# Shaping a nanobody against C-type lectin domain family 4 member K

The target is C-type lectin domain family 4 member K isoform X2, from Metatheria.

Target sequence: MAPQTERDLQGKNDQLERAKVSNTALQLQNQILIQRISERDIVHGENLYYFSCGKRSWEAAEQFCVSRGSHLTSVTSVEEQNFLYKKANGTYYWIGLSNQNDSGWQWTDGTPYNEAKSKEFWAIGKPSSDNDNNCVHFWANTQKSWNNFLCIFSSQFICKWSCESSGMCRNI

Starting nanobody, numbered sequentially rather than by an antibody scheme: QVQLVESGGGLVQAGGSLRLSCAASGFEFNDLQMAWYRQAPGKEREWVAAIADYGNTTKYADSVKGRFTISRDNAKNTVYLQMNSLKPEDTAVYYCYVYSYGEYWGQGTQVTVSA

A model of the two together, with the target as the first chain:
């Protein structure tokens, strides 16, 4: 066997060992994510949701979600709204909608805000005209469950990951 | 049992001062987040001031900034609203509000500021 052929085999063997190490790291990461899902997270449709037990201000809650690779949840359909408000069950949960710096209502995950569709989700008489009630939470166990509220207050919160963009969803 | 007891309202001349108190009972001490709202005759209820983070975070409506001060006594679960340089526009029923696994409102205390 020629010396050049042995170098080629050694190079391929080195590549194989690096791939095995990388694959092992990915498998460990997946096991950690599966454990997280089995403990607290909820898969629904094409998304993973975390409903917190603890309370944070709106900004601290968003920071928590971001630190975990997500955002406070957006709501983009009637089906999603129905799932979320029923799971919230009348307990206050921050969602990712805010109106800071006179920019209008915006979702933190970059989803465009659709005023016409959102009319069905705001509680009766909401959003209030109080300019300092700039953050939105679930308020009631009904489809019309959004209330704008003081962002400095601590509330439970919902983080959302997209299964499509993250690859994080597993069968439970 | 959750109870909110407001006090300190009354009649005062413009430029005067009042101090409102709201004593909260039946709540977990460390979780209390408290605010004052007010409602003038024929108007919607509006937010005035809020205190959170065990008293370390306060926020005020623009109309009262620099004149009103919110504070709390954590040992007594009591929030205060010191109202200085009062104007006739401050005339309203002032409501204590507590957020703690739910929304709780006091019965209100009348503040009347005469010209």
């Amino acid at each position: 066997m020629a010396p050049q052929t042995e170098r080629d085999l050694q190079g391929k063997n080195d590549q194989l060992e690096r791939a095995k190490v990388s694959n092992t790291a990915l498998q460990l990461q997946n096991q950690i994510l599966i454990q997280r899902i089995s403990e607290r997270d909820i898969v629904h449709g094409e998304n993973l949701y975390y409903f917190s037990c603890g309370k944070r201000s709106w900004e601290a809650a968003e920071q928590f979600c971001v630190s975990r690779g997500s955002h406070l949840t957006s709501v983009t359909s009637v089906e999603e709204q129905n799932f979320l408000y029923k799971k919230a069950n009348g307990t206050y949960y921050w969602i990712g909608l805010s109106n800071q710096n006179d920019s209008g209502w915006q979702w933190t995950d970059g989803t465009p805000y659709n005023e016409a569709k959102s009319k069905e989700f705001w509680a009766i008489g909401k959003p209030s005209s109080d300019n300092d009630n700039n953050c939105v939470h679930f308020w009631a166990n009904t489809q019309k469950s959004w209330n704008n509220f003081l962002c400095i207050f601590s509330s439970q919160f919902i983080c959302k990951w997209s299964c499509e963009s993250s690859g994080m969803c597993r069968n439970i | 049992q959750v109870q909110l007891v407001e006090s300190g309202g009354g009649l005062v001349q413009a430029g005067g001062s009042l101090r409102l108190s709201c004593a909260a009972s039946g709540f977990e001490f460390n979780d209390l987040q408290m605010a004052w709202y007010r409602q003038a005759p024929g108007k919607e209820r509006e937010w005035v001031a809020a205190i959170a983070d065990y008293g370390n975070t306060t926020k005020y409506a623009d109309s009262v900034k620099g004149r009103f001060t919110i504070s709390r006594d954590n040992a007594k679960n009591t929030v205060y609203l010191q109202m200085n340089s009062l104007k006739p526009e401050d005339t309203a029923v002032y409501y204590c509000y507590v957020y703690s696994y739910g929304e709780y409102w006091g019965q209100g205390t009348q503040v009347t500021v005469s010209a």

All structures and effects described here come from computation, and none is measured by experiment.

## CDR side chains around the target's Phe153

Q: In which direction does the CDR1 swap M34R move predicted binding?

A: Downward: predicted binding deteriorates. The binder's Met34 only grazes the target's Phe153, yet with arginine the model finds no reliable placement for the nanobody. This position usually faces the nanobody's core, so a buried charge may disturb the fold. The starting design remains the incumbent, the best so far and the basis for the next candidate.

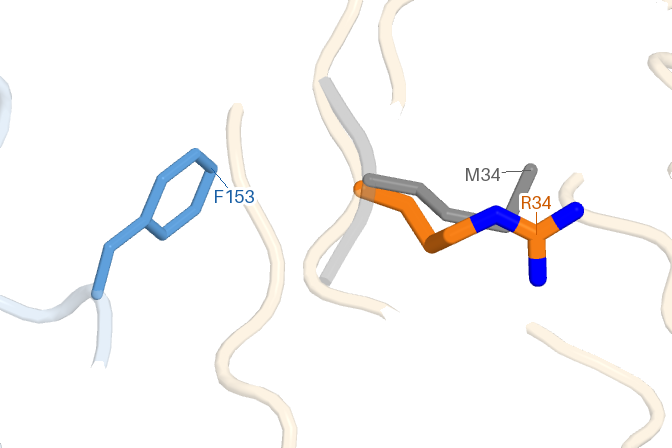
M34R is overlaid on the earlier pose, with the old side chain gray, the new one orange and the target's Phe153 blue. Here and below, any dashes link polar atoms that lie close in one sampled model; only those that persist from model to model count as bonds in the text.

Q: Would Y99T, in CDR3, hurt how the binder sticks to the target?

A: No, it is predicted to have no real effect. The binder's Tyr99 lies against the target's Tyr92, Phe149, Phe153 and Ser155, hydrogen bonding to the last, while the small threonine keeps only Phe153. Other losses include the salt bridge from the binder's Lys59 to the target's Asp132. New contacts from the binder's Tyr37 to the target's Asp130 and Asn133 may compensate. The incumbent stays.

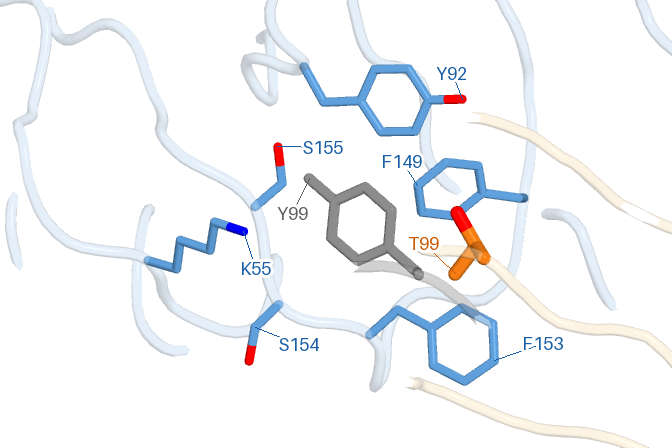
Y99T is shown with the target's Tyr92, Phe149, Phe153 and Ser155.

Q: Is binding preserved with A50L, in CDR2?

A: No, predicted binding is greatly reduced. The binder's Ala50 rests its methyl group on the target's Phe153, and the leucine candidate has no dependable bound arrangement. There is probably too little room for a branched side chain, so alanine stays.

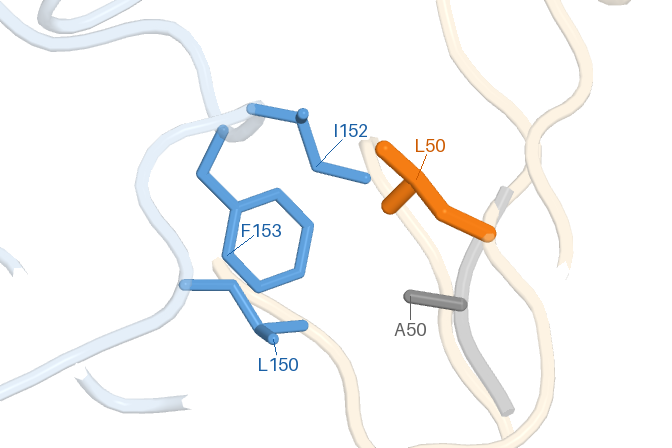
A50L is shown with the target's Leu150, Ile152 and Phe153.

Q: Which way does binding move with the CDR3 pair Y97S and Y99M?

A: Sharply downward, by prediction. Both binder tyrosines touch the target's Phe149 and Phe153, and without them no convincing complex forms in the model. Removing both rings plausibly strips too much cover from this hydrophobic patch, though neither swap can be blamed alone. Both are dropped.

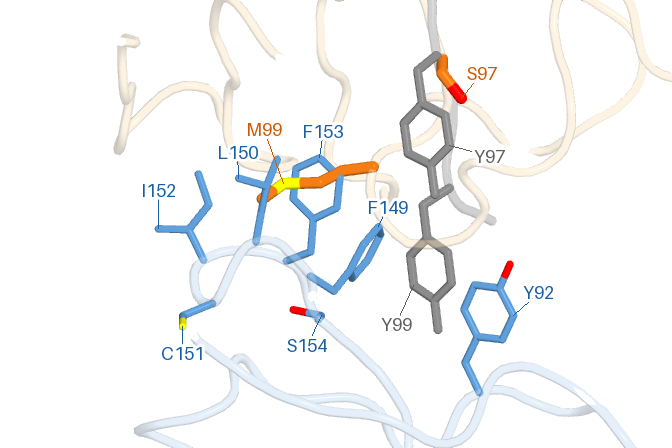
Y97S and Y99M are overlaid on the earlier pose near the target's Tyr92, Phe149 and Phe153.

Q: Would Q33N in CDR1, together with T57W in CDR2, hurt binding?

A: Yes, the pair is predicted to hurt badly. The binder's Gln33 touches the target's Phe153 and Ser154 and hydrogen bonds to the Ser154 backbone, while the binder's Thr57 meets the target's Ile152. The candidate cannot be placed with confidence. A shorter amide changes hydrogen bond reach and a tryptophan could crowd its neighbours, but this result cannot separate those effects. The incumbent holds.

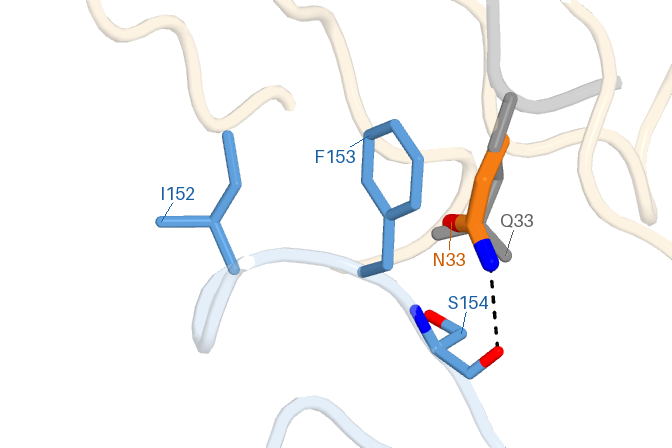
Q33N is shown with the target's Ile152, Phe153 and Ser154.

## CDR3 and the target's aromatic patch

Q: Does the Y99H candidate preserve binding?

A: Yes, predicted binding is essentially preserved. Histidine's flat ring still meets the target's Tyr92, Phe149 and Phe153, which may be enough to make up for losing the hydrogen bond to Ser155. The binder also gives up its Lys59 salt bridge and the contact of its Tyr101 with the target's Lys55. With no gain, the incumbent stays.

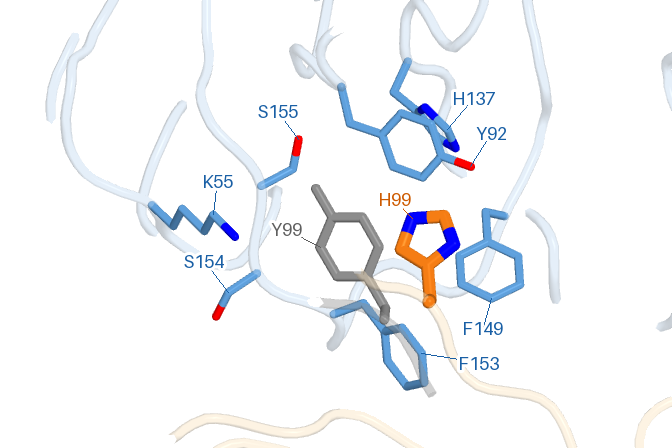
Y99H is shown with the target's Tyr92, Phe149, Phe153 and Ser155.

Q: What is the direction of any change with Y99F?

A: Upward: predicted binding improves. Removing the hydroxyl costs the hydrogen bond to the target's Ser155, but the ring keeps the target's Tyr92, Phe149 and Phe153 and adds His137. A wholly nonpolar ring seems to suit these aromatic surroundings better than tyrosine, histidine or threonine. Y99F joins the incumbent.

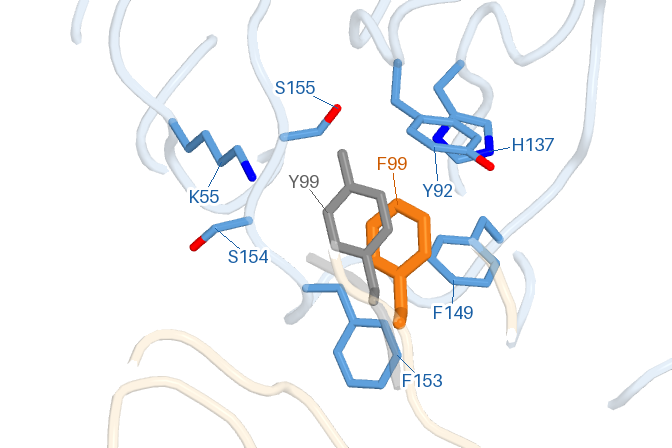
Y99F is shown with the target's Tyr92, His137, Phe149 and Phe153.

## The flanks at the target's Asp132 and Tyr92

Q: Would K59N, in CDR2, weaken the binder's hold?

A: Yes, it is predicted to hurt. The binder's Lys59 forms a salt bridge with the target's Asp132 and also touches Ile152. Asparagine retains only Ile152, presumably because it lacks the length and positive charge to engage the aspartate. Lysine stays.

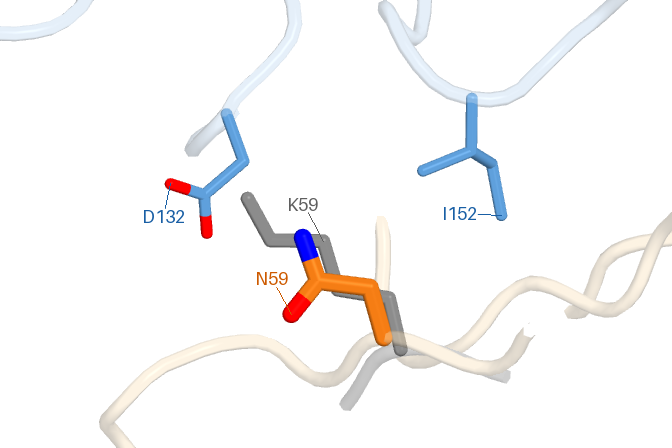
K59N is shown with the target's Asp132 and Ile152.

Q: Is binding preserved when CDR3 carries S100P and E103D?

A: No, it is predicted to fall. The binder's Ser100 only brushes the target's Lys55, and proline gains a contact with the target's Tyr92. Meanwhile, shortening the binder's Glu103 nearly removes its contact with the target's Trp139. Lost reach or a stiffened loop could be responsible, and neither swap is kept.

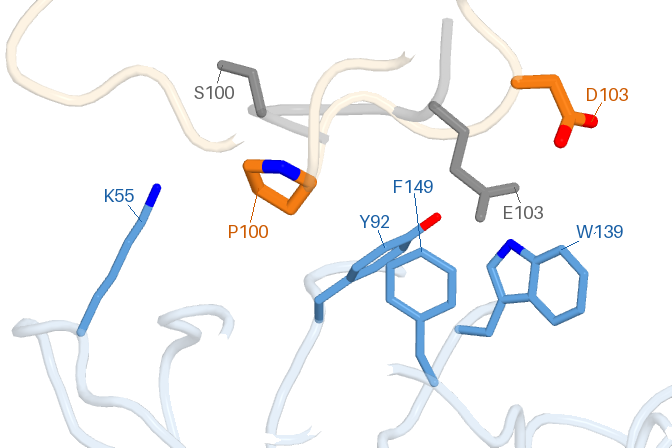
S100P and E103D are shown with the target's Lys55, Tyr92, Trp139 and Phe149.

Q: Which way, if any, does G102M in CDR3 shift binding?

A: Downward in the prediction. Glycine and methionine alike scarcely reach the target's Tyr92, so the contacts do not explain the decline. The loop may rely on glycine's backbone freedom. The incumbent is unchanged.

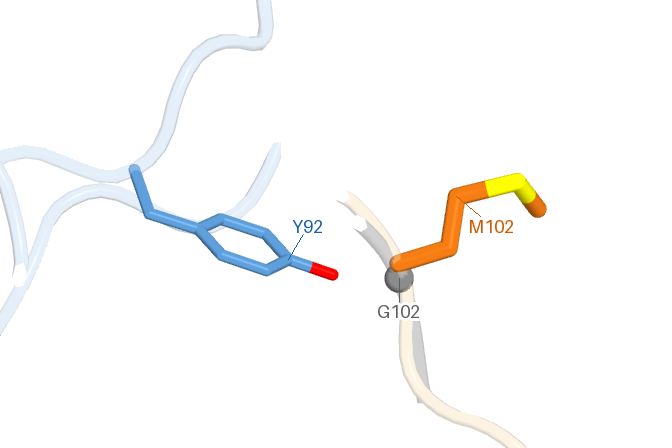
G102M is shown with the target's Tyr92.

## The loops facing the target's Ser154 and Lys55

Q: Would Q33F in CDR1 plus Y101W in CDR3 hurt binding?

A: Yes, a large loss is predicted, with no trustworthy pose. Phenylalanine cannot make the hydrogen bond that the binder's Gln33 forms with the target's Ser154 backbone. Tryptophan adds bulk where the binder's Tyr101 leans on the target's Lys55. Either could spoil the fit, and both are discarded.

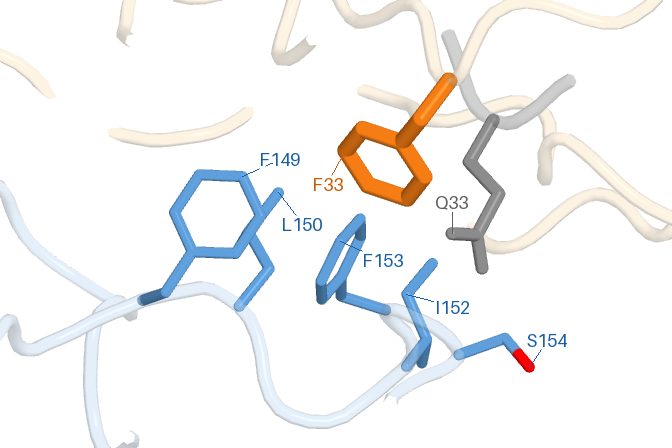
Q33F is shown with the target's Ile152, Phe153 and Ser154.

Q: Is binding preserved when Q33N is the only swap made to the incumbent?

A: Preserved and improved, the model predicts. The binder's Asn33 keeps the contact with the target's Phe153 and the hydrogen bond to the Ser154 backbone, and now bonds to that serine's side chain too. The binder's Asp53 gains a salt bridge to the target's Lys55 and a hydrogen bond to Ser154, although the binder's Ala52 leaves Phe153. The shorter amide appears to allow a closer polar network, and Q33N joins the incumbent.

This casts suspicion on T57W in the earlier pairing, though that candidate also lacked Y99F.

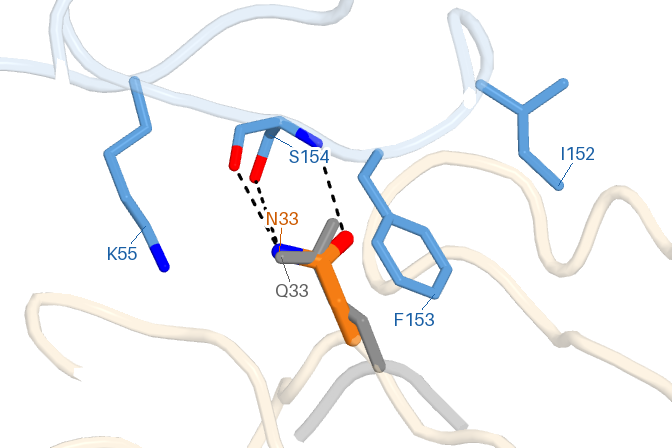
Q33N is shown with the target's Lys55, Ile152, Phe153 and Ser154.

Q: In which direction do N33Q and the CDR2 swap N56G take binding?

A: Downward: modelled binding deteriorates. Glutamine keeps the hydrogen bond to the target's Ser154 backbone but not to its side chain. The binder's Asp53 loses its salt bridge, and its Thr57 parts from the target's Ile152. Binder position 56 makes no lasting contact either way, so undoing Q33N is the likelier cause, though N56G may contribute. The incumbent stands.

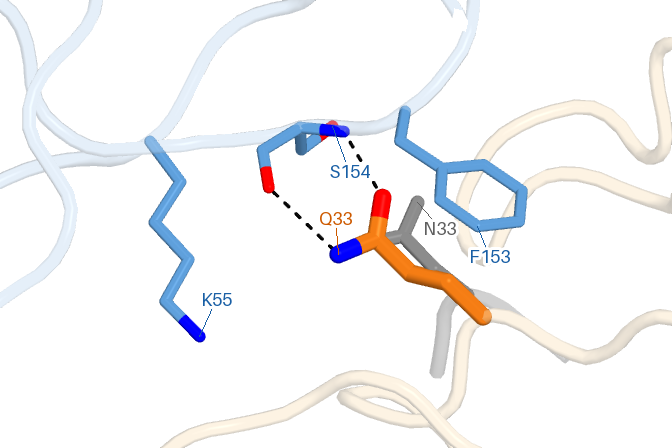
N33Q is shown with the target's Lys55, Phe153 and Ser154.

## CDR2 beside the target's Asp132 and Ile152

Q: Would K59S in CDR2 with G102L in CDR3 hurt binding?

A: Yes, the predicted harm is large. The binder's Ser59 hydrogen bonds to the target's Asp132 in place of lysine's salt bridge. The binder's Leu102 reaches the target's Leu28 and Ile32, while its Phe99 loses the target's His137, so new contacts need not mean a better fit. Earlier single swaps at both positions also lower predicted binding, so each may share the blame. Neither is kept.

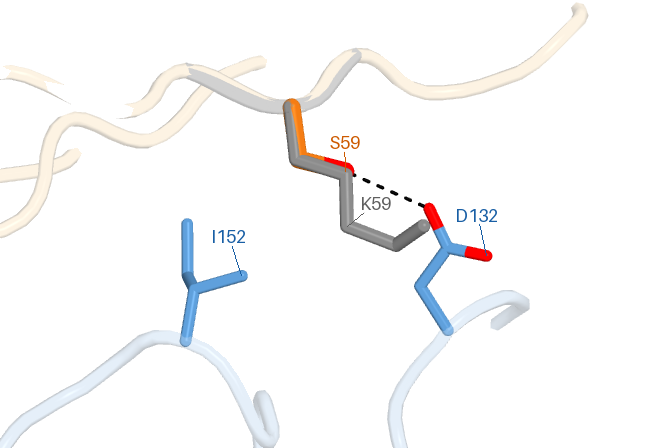
K59S is shown near the target's Asp132 and Ile152, with the old binder overlaid on the new pose.

Q: Is binding preserved with N33W in CDR1 and A52V in CDR2?

A: No, it is expected to drop steeply, and the model settles on no clear complex. The binder's Asn33 hydrogen bonds to the target's Ser154, and its Ala52 sits against the target's Ile152. Enlarging both removes the amide and probably crowds this surface, though their separate effects are unknown. The incumbent remains.

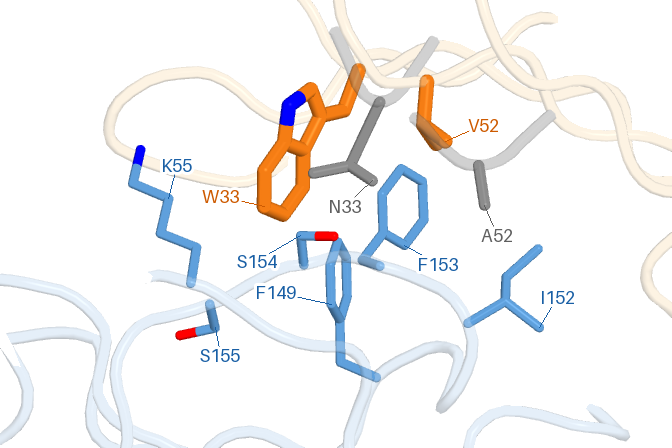
N33W and A52V are shown with the target's Ile152, Phe153 and Ser154.

Q: Which way does binding move with N30G in CDR1 and K59R in CDR2?

A: Strongly upward, by prediction. Binder position 30 has no persistent target contact before or after. The binder's Arg59 lies against the target's Asp132 and adds Ile152, although lysine's salt bridge is no longer seen. The binder's Trp47 and Tyr60 backbone now engage the target's Asn131, and its Ala50 reaches the target's Leu150.

Arginine's long, flat-ended side chain may help seat the framework against this target loop, or glycine may let CDR1 relax. Neither swap is tested alone, so the credit goes to the pair, and both join the incumbent.

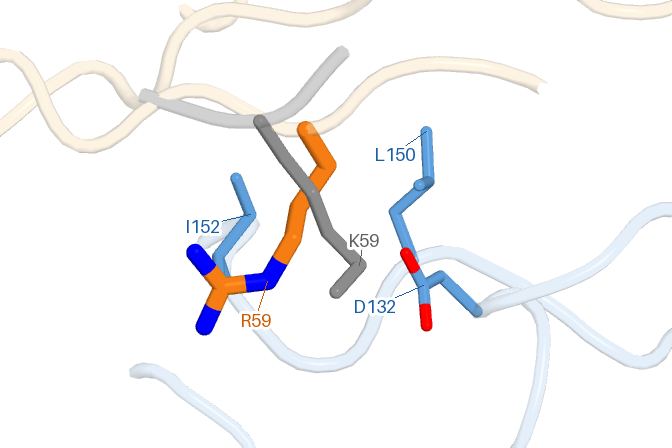
K59R is shown with the target's Asp132, Leu150 and Ile152.

## The whole interface

The best design overall carries N30G, Q33N, K59R and Y99F. It has a confidently modelled interface and is predicted to bind far better than the starting nanobody.

Final sequence: QVQLVESGGGLVQAGGSLRLSCAASGFEFGDLNMAWYRQAPGKEREWVAAIADYGNTTRYADSVKGRFTISRDNAKNTVYLQMNSLKPEDTAVYYCYVFSYGEYWGQGTQVTVSA

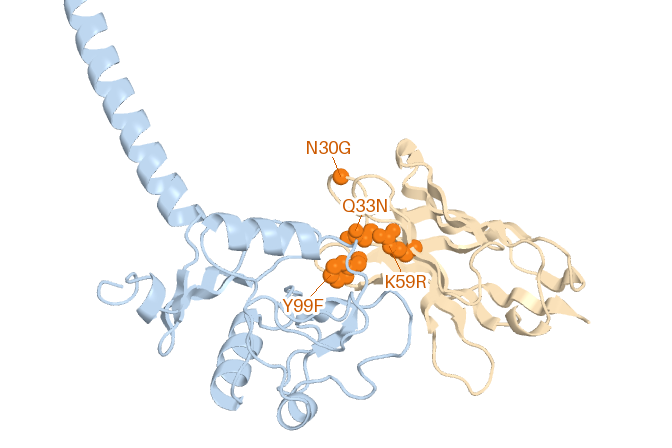
The final complex shows the target in pale blue and the binder in pale orange, with side chains that differ from the start as orange spheres.

The predictions favor a binder that covers the target's hydrophobic surface around Phe149 and Phe153 with a mix of rings and small side chains. The binder's Tyr97 meets Phe149, and its Phe99 sits among the target's Tyr92, His137, Phe149 and Phe153, where a nonpolar ring does best of those tried. The binder's compact Ala50, Ala52 and Thr57 accommodate the target's Leu150, Ile152 and Phe153.

Around that centre, they favor polar side chains of suitable length. Binder position 33 does best with a short amide that bonds to the target's Ser154, supported by the binder's Asp53. Binder position 59 prefers a long, positive side chain beside the target's Asp132, with arginine favored in the company of the binder's Gly30. In the best design, framework residues Trp47, Tyr60 and Asp62 hold the target's Asn131. In CDR3, Ser100 and Tyr101 engage the target's Lys55, and Glu103 hydrogen bonds to the target's Trp139.

The predictions argue against arginine at binder position 34, extra bulk at 50, a short neutral residue at 59 and a large replacement for Gly102. On the evidence of paired swaps only, they also discourage aromatic rings at 33, larger residues at 52, 57 or 101, proline at 100 with aspartate at 103, and removing the rings at 97 and 99 together.